Client: The target is a winged helix-turn-helix transcriptional regulator from an unclassified Streptomyces.

Target sequence: MASRRGQETNVCGVTAAISVIDGKWKTSLLWLLESGPQRPGELRRRLPGISEKVLTQALREMTEDDLVHREAHDVLPPKTVYSLTDAGRELSALLGPLSDWGHRRLDRLAEARTAS

Starting nanobody, numbered sequentially: QVQLVESGGGLVQAGGSLRLSCAASGYTDDIYYVGWYRQAPGKERELVAGIFWDGSSTYYADSVKGRFTISRDNAKNTVYLQMNSLKPEDTAVYYCAANTGPDIWRRYWGQGTQVTVSS

Folding the sequences together gives this model.
């Protein structure tokens, strides 16, 4: 886990960027957090199929990569919220054009299936 | 397939107010979040305010906090941006965007509406 994240030397900027959004959930988490600080329960409700353990681990990794900021409020009742860092917001914005490219590819694949 | 139509832009004097509307139509069941973005000439498009589709939470950029208010009318599938105490630096094209998920993670954009604040 940590060696994949902290020790790999990347000579390609794209590979470095992909390495911090790997796995099933991190791109969705970036986009959910664009709406502002979210509690873990709010995030989990929006990600059907994610376990609490997987969500906690994804958020920890994203915090270690400086994409999200974890804030524990020492109030009653106690609460923890996650929010995007500046780096996280920058990366989230760059995912827009990448998503557009991906959707064009999905459209081409759907056309190939119906063109028989 | 979501369509977004913005309205409410225009010319206003500094200190004035405008209310932008973003009407969503089409398959809206997968929308979880709507954001208002703005883009001034020569600058990157930036998120100004956002709201979860269920109204549970909102976001404001620091530059507009206290002056702008985002809200939603569930019956009309419409999101509003109330902009008060407008400044010349708020001049931009304002775009509404709807984010969908978890069925299909995609962002849909409106055509944009111009806001011009004169001094």
């Amino acid at each position: 886990m940590a060696s994949r994240r902290g020790q790999e030397t990347n000579v390609c900027g794209v590979t470095a960027a992909i390495s911090v959004i790997d796995g099933k959930w991190k791109t969705s988490l970036l986009w959910l957090l664009e709406s502002g600080p979210q509690r873990p329960g709010e995030l989990r409700r929006r990600l059907p199929g994610i376990s609490e353990k997987v969500l906690t681990q994804a958020l920890r990794e994203m915090t270690e990569d400086d994409l999200v900021h974890r804030e524990a409020h020492d109030v009653l009742p106690p609460k923890t919220v996650y929010s995007l860092t500046d780096a996280g917001r920058e990366l989230s914005a760059l995912l827009g054009p990448l998503s557009d490219w991906g959707h064009r590819r999905l459209d081409r694949l759907a056309e190939a299936r119906t063109a028989s | 397939q979501v369509q977004l139509v913005e309205s409410g832009g225009g010319l206003v004097q500094a200190g004035g107010s405008l209310r932008l509307s973003c009407a969503a139509s089409g398959y809206t069941d997968d929308i979880y979040y709507v954001g208002w973005y703005r883009q001034a000439p020569g600058k990157e498009r930036e998120l100004v305010a956002g709201i979860f589709w269920d109204g549970s939470s909102t976001y404001y950029a620091d530059s507009v906090k206290g002056r702008f208010t985002i809200s939603r009318d569930n019956a009309k599938n419409t999101v509003y941006l109330q902009m008060n105490s407008l400044k010349p630096e708020d001049t931009a094209v304002y775009y509404c965007a709807a984010n969908t998920g978890p069925d299909i993670w995609r962002r849909y954009w409106g055509q944009g509406t111009q806001v011009t604040v004169s001094s």

Consultant: Every structure here, and every verdict on whether binding rises, falls or holds, is computed rather than measured.

Client: How do you rate Y59N/T100S as the first trial?

Consultant: Beneficial, by prediction, so it becomes the current lead. In the binder's CDR2, Tyr59 lies against target Ser35, Gly36 and Arg89, whereas Asn59 only grazes Ser35. Position 100, in CDR3, has no steady contact either way. The gain may come from new hydrogen bonds elsewhere, linking binder Tyr32, Asn99 and Trp105 to target Trp31, Ser35 and Ser28, respectively.

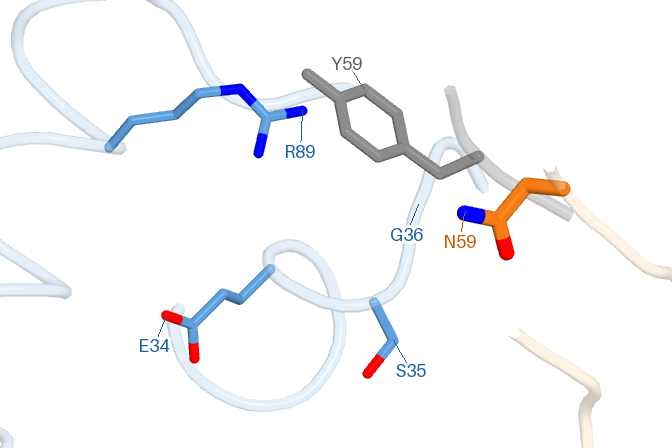
Y59N beside target Glu34, Ser35, Gly36 and Arg89, with the old side chain gray, the new orange and the target blue. Here and below, any dashes link polar atoms that lie close in one sampled model; the description keeps to bonds found in a majority of the models.

Client: What is the binding consequence of D54Y, in brief?

Consultant: A steep predicted decline. The binder's CDR2 Asp54 forms salt bridges with target Arg45 and Arg46. Uncharged tyrosine cannot, and instead rests on target Ser35 in a different pose.

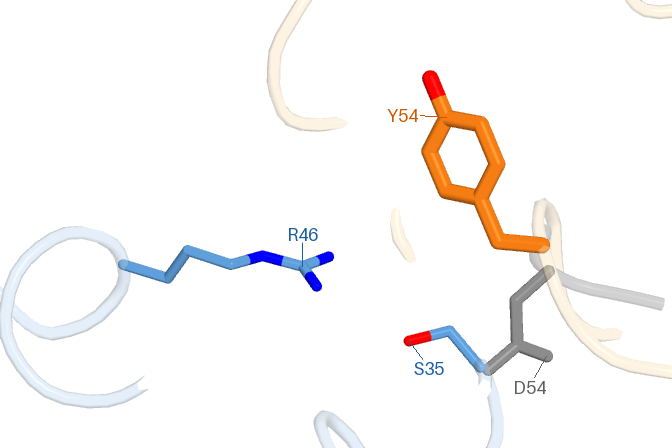
D54Y near target Ser35 and Arg46, with the old binder laid onto the new pose.

Client: If Y32D/D54I/R106T were made, would binding suffer?

Consultant: Yes, severely, the predictions say, and no reliable pose emerges. The binder gives up CDR1 Tyr32 against target Trp31 and Leu32, the Asp54 salt bridges, and CDR3 Arg106 against target His103. No single loss can take the blame.

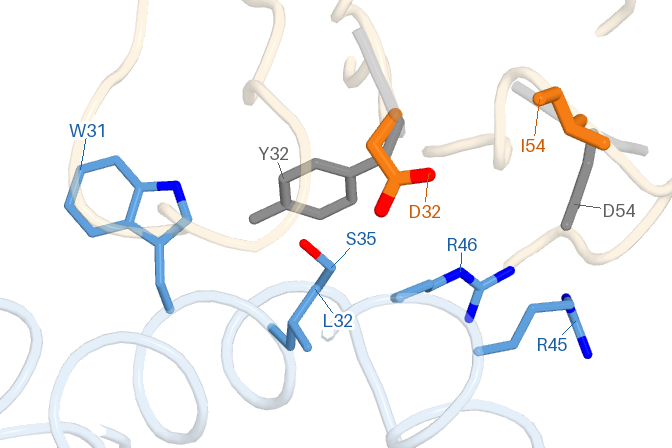
Y32D and D54I laid onto the earlier pose, near target Trp31, Leu32, Ser35, Arg45 and Arg46.

Client: Is Y32G/Y33L harmful or helpful?

Consultant: Very harmful, as modelled. In CDR1, Leu33 keeps tyrosine's contact with target Ser35, but Gly32 loses both the packing on target Leu32 and the hydrogen bond to Trp31's backbone. The pose shifts, and binder Trp105 loses contacts too.

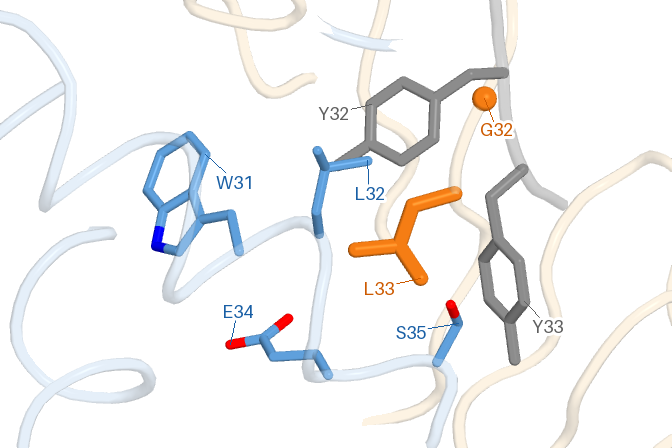
Y32G/Y33L near target Trp31, Leu32, Glu34 and Ser35.

Client: Does F52P/S100T/W105R give the target a stronger partner than the current lead?

Consultant: No, a far weaker one is predicted, without a trustworthy pose. The binder's CDR2 Phe52 covers target Ser35, Gln38 and Arg46, while Trp105 lies against Ser28, Trp31, Leu32 and Leu47. Losing both rings, and putting a charge on that largely nonpolar patch, plausibly explains it.

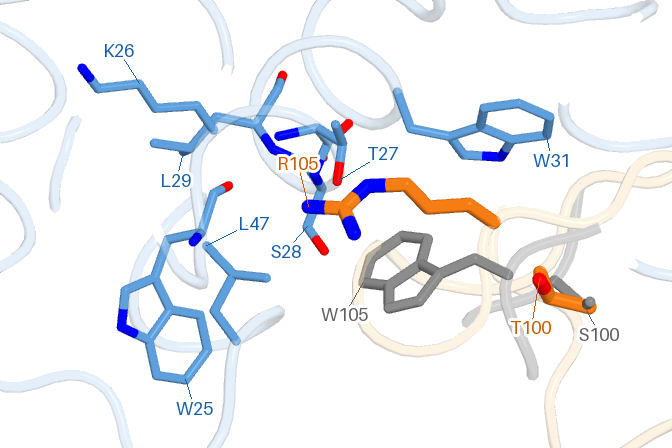
W105R and S100T laid onto the earlier pose, near target Trp25 through Leu29, Trp31 and Leu47.

Client: What rating does F52L/D54W/S100W get?

Consultant: Most likely very harmful, with the computed placement again uncertain. The binder loses the Phe52 ring and the Asp54 charge, while adding bulk at position 100, which had no steady contact to improve.

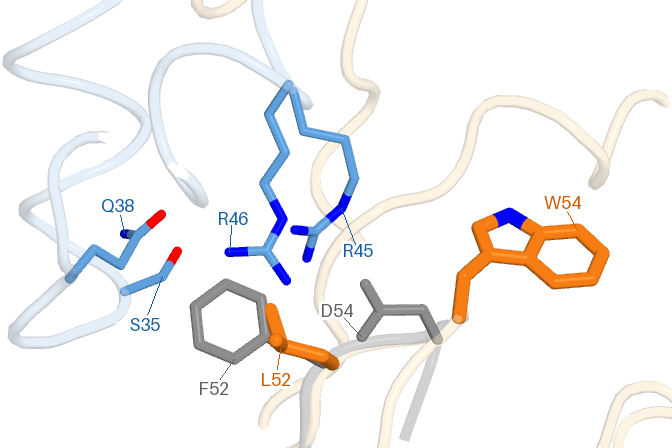
D54W and F52L laid onto the earlier pose, near target Ser35, Gln38, Arg45 and Arg46.

Client: Sum up the effect of Y32F/D54R/P102W.

Consultant: A large modelled decline, with a shifted pose. Binder Phe32 touches target Trp31, Leu32 and Arg46 but lacks tyrosine's hydrogen bond. Arg54 finds no partner, perhaps repelled by the target's arginines, and CDR3 Trp102 loses proline's contact with target Pro48.

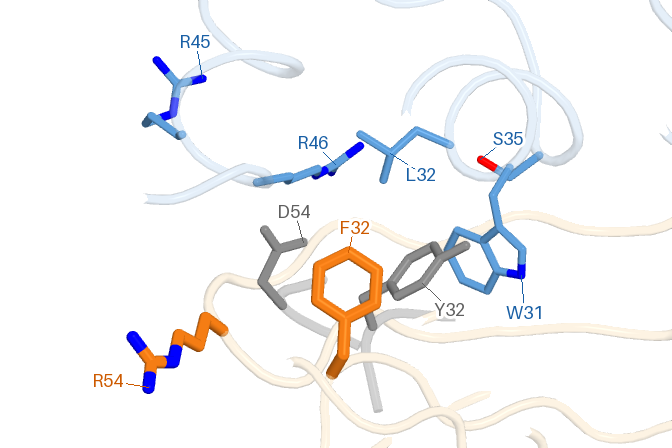
Y32F and D54R near target Trp31, Leu32, Ser35, Arg45 and Arg46.

Client: Would binding suffer with D54S alone?

Consultant: Yes, it is expected to suffer badly, and no dependable pose is found. Serine cannot form the salt bridges to target Arg45 and Arg46. Since small serine and large tyrosine both fare poorly, this lead probably depends on the negative charge.

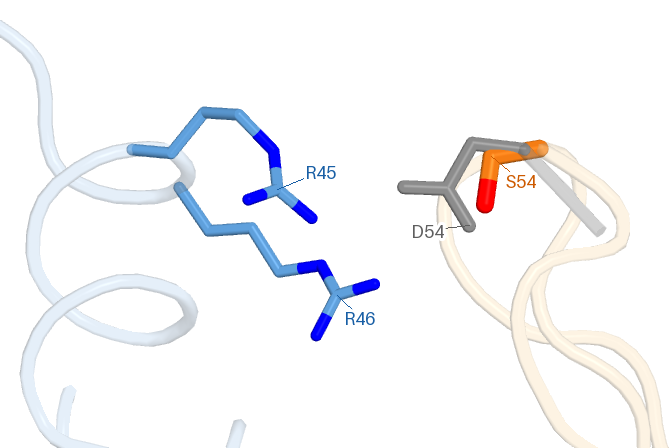
D54S laid onto the earlier pose, near target Arg45 and Arg46.

Client: Does N99K help or harm?

Consultant: It helps, by prediction, and joins the current lead. Binder Asn99, in CDR3, only hydrogen-bonds to target Ser35. Lysine keeps that bond, lies along target Trp31, bonds to its backbone and forms a salt bridge with Glu34. A long chain with a positive tip seems to suit a ring beside an acid. The pose shifts, and binder Asp54 loses its bridge to target Arg46.

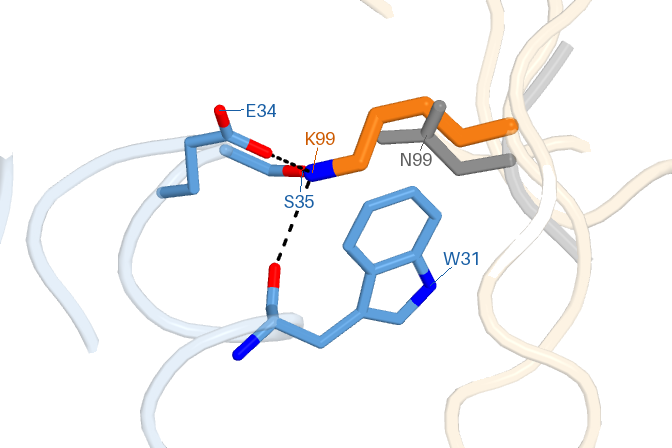
N99K with target Trp31, Glu34 and Ser35.

Client: Could you check whether Y33H makes a stronger partner?

Consultant: The model gives a weaker one. Binder Tyr33 packs against target Ser35 and hydrogen-bonds to its backbone. Histidine also touches and bonds to Ser35, so the contacts do not readily explain the drop.

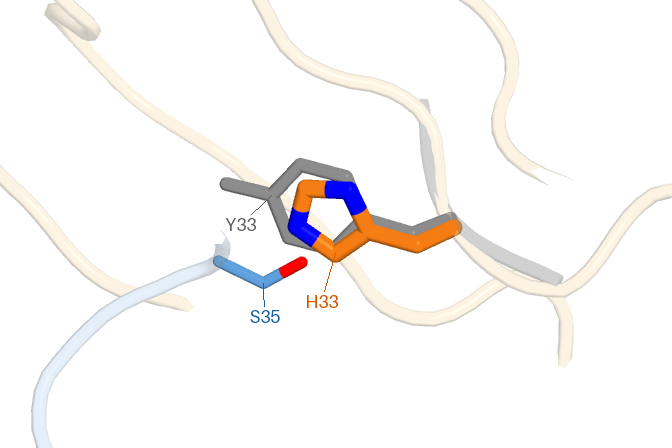
Y33H beside target Ser35.

Client: How would you rate I31D/Y33H/I104S?

Consultant: Most likely beneficial, so the predictions make this the current lead. In CDR1, Ile31 has no steady contact, but Asp31 forms a salt bridge with target Arg46. The pose shifts, and binder His33 packs against and hydrogen-bonds to target Trp31 and Glu34. CDR3 Ser104 keeps isoleucine's backbone bond to target His103, and binder Arg106 gains a salt bridge with Asp107. Since Y33H alone loses ground, its value apparently depends on the accompanying replacements.

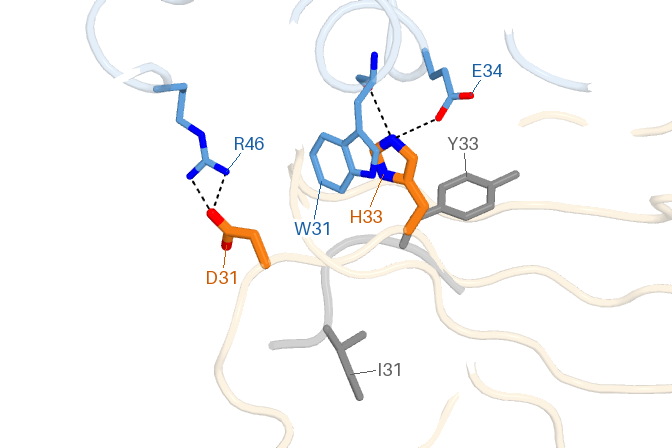
Y33H and I31D near target Trp31, Glu34 and Arg46, with the old binder laid onto the new pose.

Client: What does H33Y/S100T do to binding?

Consultant: A sharp decline is predicted. Binder Tyr33 returns to target Ser35, abandoning Trp31 and Glu34, while Thr100 keeps serine's backbone bond to Trp31. The pose moves and binder Asp31 loses its salt bridge. Histidine may help hold the newer arrangement, though this trial does not isolate it.

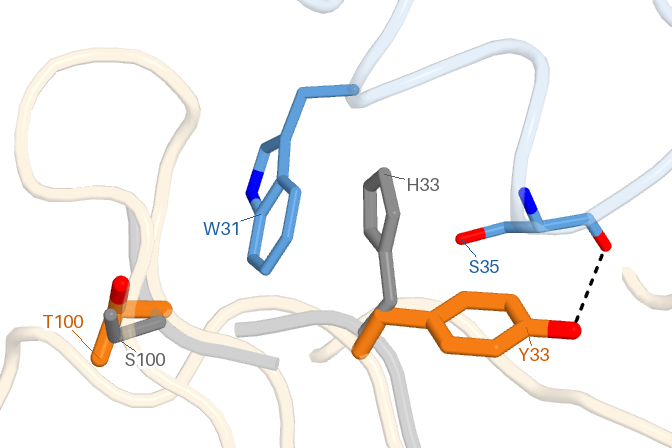
H33Y/S100T near target Trp31 and Ser35, with the old binder laid onto the new pose.

Client: If Y32A/F52W/P102I were made, would binding be hurt?

Consultant: Yes, greatly, as computed. Binder Tyr32 only brushes target Trp31, and alanine makes no steady contact. Trp52 reaches more target residues than phenylalanine but leaves Glu34. Pro102 fits against target Ser28, Trp31, Leu32 and Leu47, while isoleucine keeps only Trp31 and Leu32. The shifted pose also breaks binder Asp31's bridge.

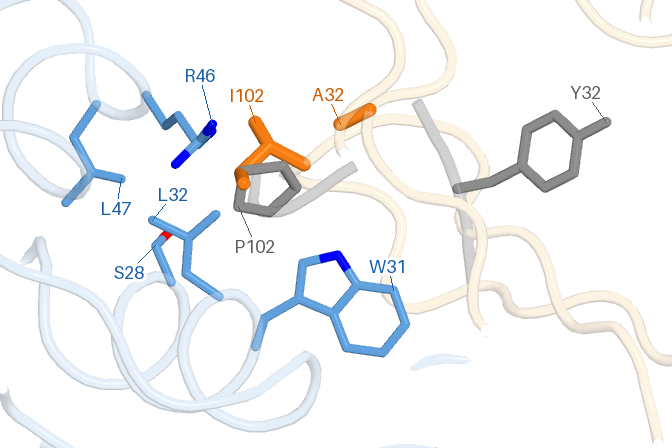
P102I and Y32A near target Ser28, Trp31, Leu32, Arg46 and Leu47.

Client: Is S57D/G101D helpful or harmful?

Consultant: Harmful, apparently, in the model. CDR2 Asp57 trades serine's contact with target Ser35 for salt bridges to Arg45 and Arg46, but sits near the like-charged Glu42. CDR3 Asp101 makes a backbone bond to target Trp31, which glycine only skims. The pose shifts, costing binder Asp31 its bridge and His33 its bond to target Glu34, which may outweigh the gains.

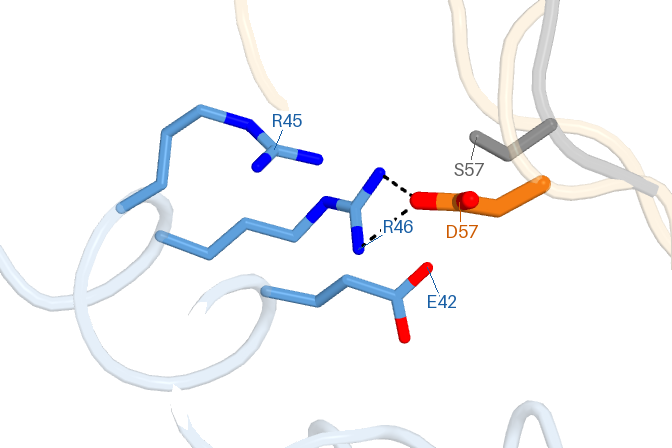
S57D near target Glu42, Arg45 and Arg46, with the old binder laid onto the new pose.

Client: Would F52L/R106N give the target a stronger partner?

Consultant: No, a much weaker one is expected. Binder Leu52 touches target Glu34 and Ser35, as phenylalanine does. Asn106 keeps arginine's contacts with target His103 but loses the salt bridge to Asp107. That is the visible loss, though the smaller side chain at 52 may contribute.

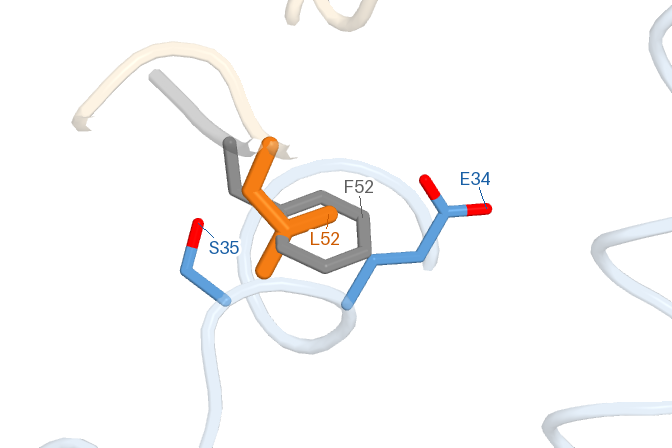
F52L beside target Glu34 and Ser35.

Client: Rate K99G/S100G as a modification.

Consultant: Strongly harmful, by prediction. The binder loses Lys99's packing on target Trp31 and its bridge to Glu34, along with Ser100's backbone bond to Trp31. Two glycines probably loosen the loop as well. Binder Arg107 takes over lysine's partners in a shifted pose, without rescuing the design.

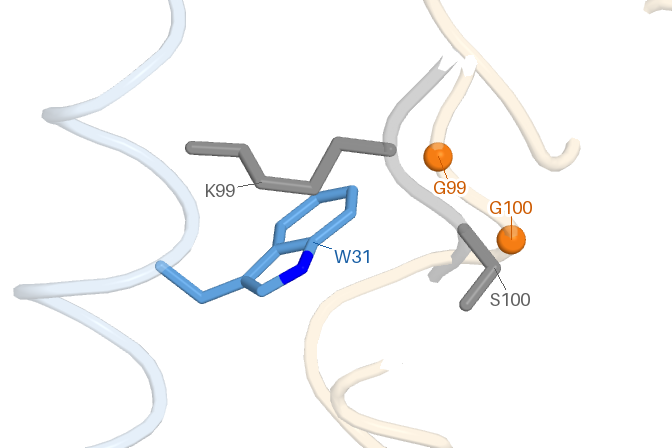
K99G/S100G near target Trp31, with the old binder laid onto the new pose.

Client: And the consequence of G101S/P102S?

Consultant: Decline, as modelled. Binder Ser101 gains a hydrogen bond to the backbone of target Arg46, but Ser102 loses all of proline's contacts. The pose shifts and binder His33 leaves target Glu34. A small polar residue seems a poor substitute for a rigid ring on that nonpolar patch.

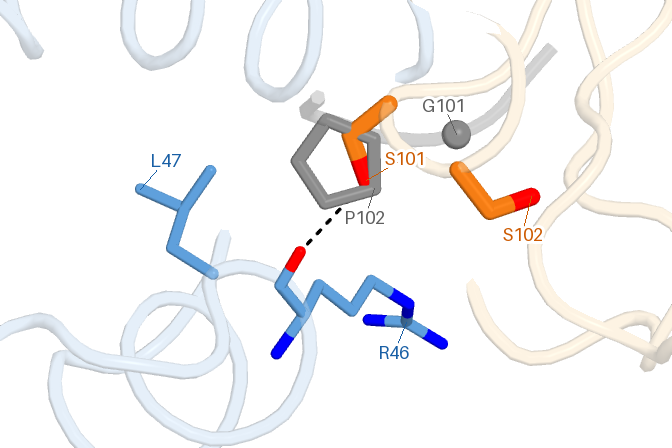
G101S/P102S near target Arg46 and Leu47, with the old binder laid onto the new pose.

Client: Which design comes out best overall?

Consultant: The one carrying I31D/Y33H/Y59N/N99K/T100S/I104S. It is predicted to bind far better than the start, with a confidently modelled interface.

Final sequence: QVQLVESGGGLVQAGGSLRLSCAASGYTDDDYHVGWYRQAPGKERELVAGIFWDGSSTNYADSVKGRFTISRDNAKNTVYLQMNSLKPEDTAVYYCAAKSGPDSWRRYWGQGTQVTVSS

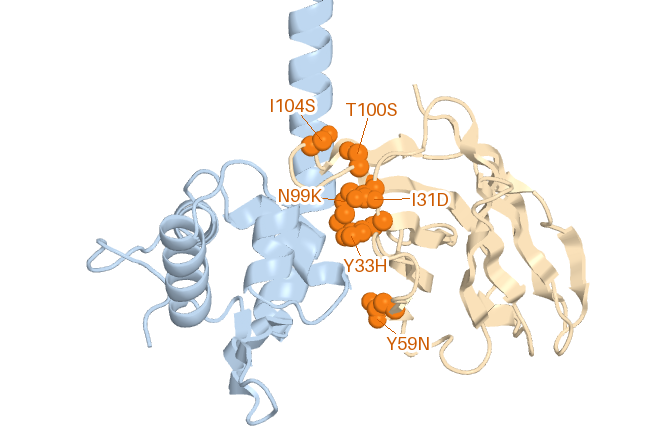
The final complex, target pale blue and binder pale orange, with side chains that differ from the start as orange spheres.

Client: What does this target want from a binder?

Consultant: The predictions favor surrounding the target's helical Trp31 with the binder's compact polar His33, long Lys99, rigid Pro102 and large aromatic Trp53 and Trp105. Trp105 also reaches target Leu30 and Leu95, while binder Phe52 covers Glu34 and Ser35.

They also favor matched charges: binder Asp31 with target Arg46, Lys99 with Glu34, Arg106 with Asp107, and Arg107 with Asp100. Binder Asp54 is worth keeping too, although its importance shows only in the earlier pose.

They disfavor removing those charges, adding an acid near target Glu42, or trading the binder's rings at 52, 102 and 105 for other shapes, though much of that evidence comes from combined replacements. A new contact is not enough when the pose shifts and established ones break.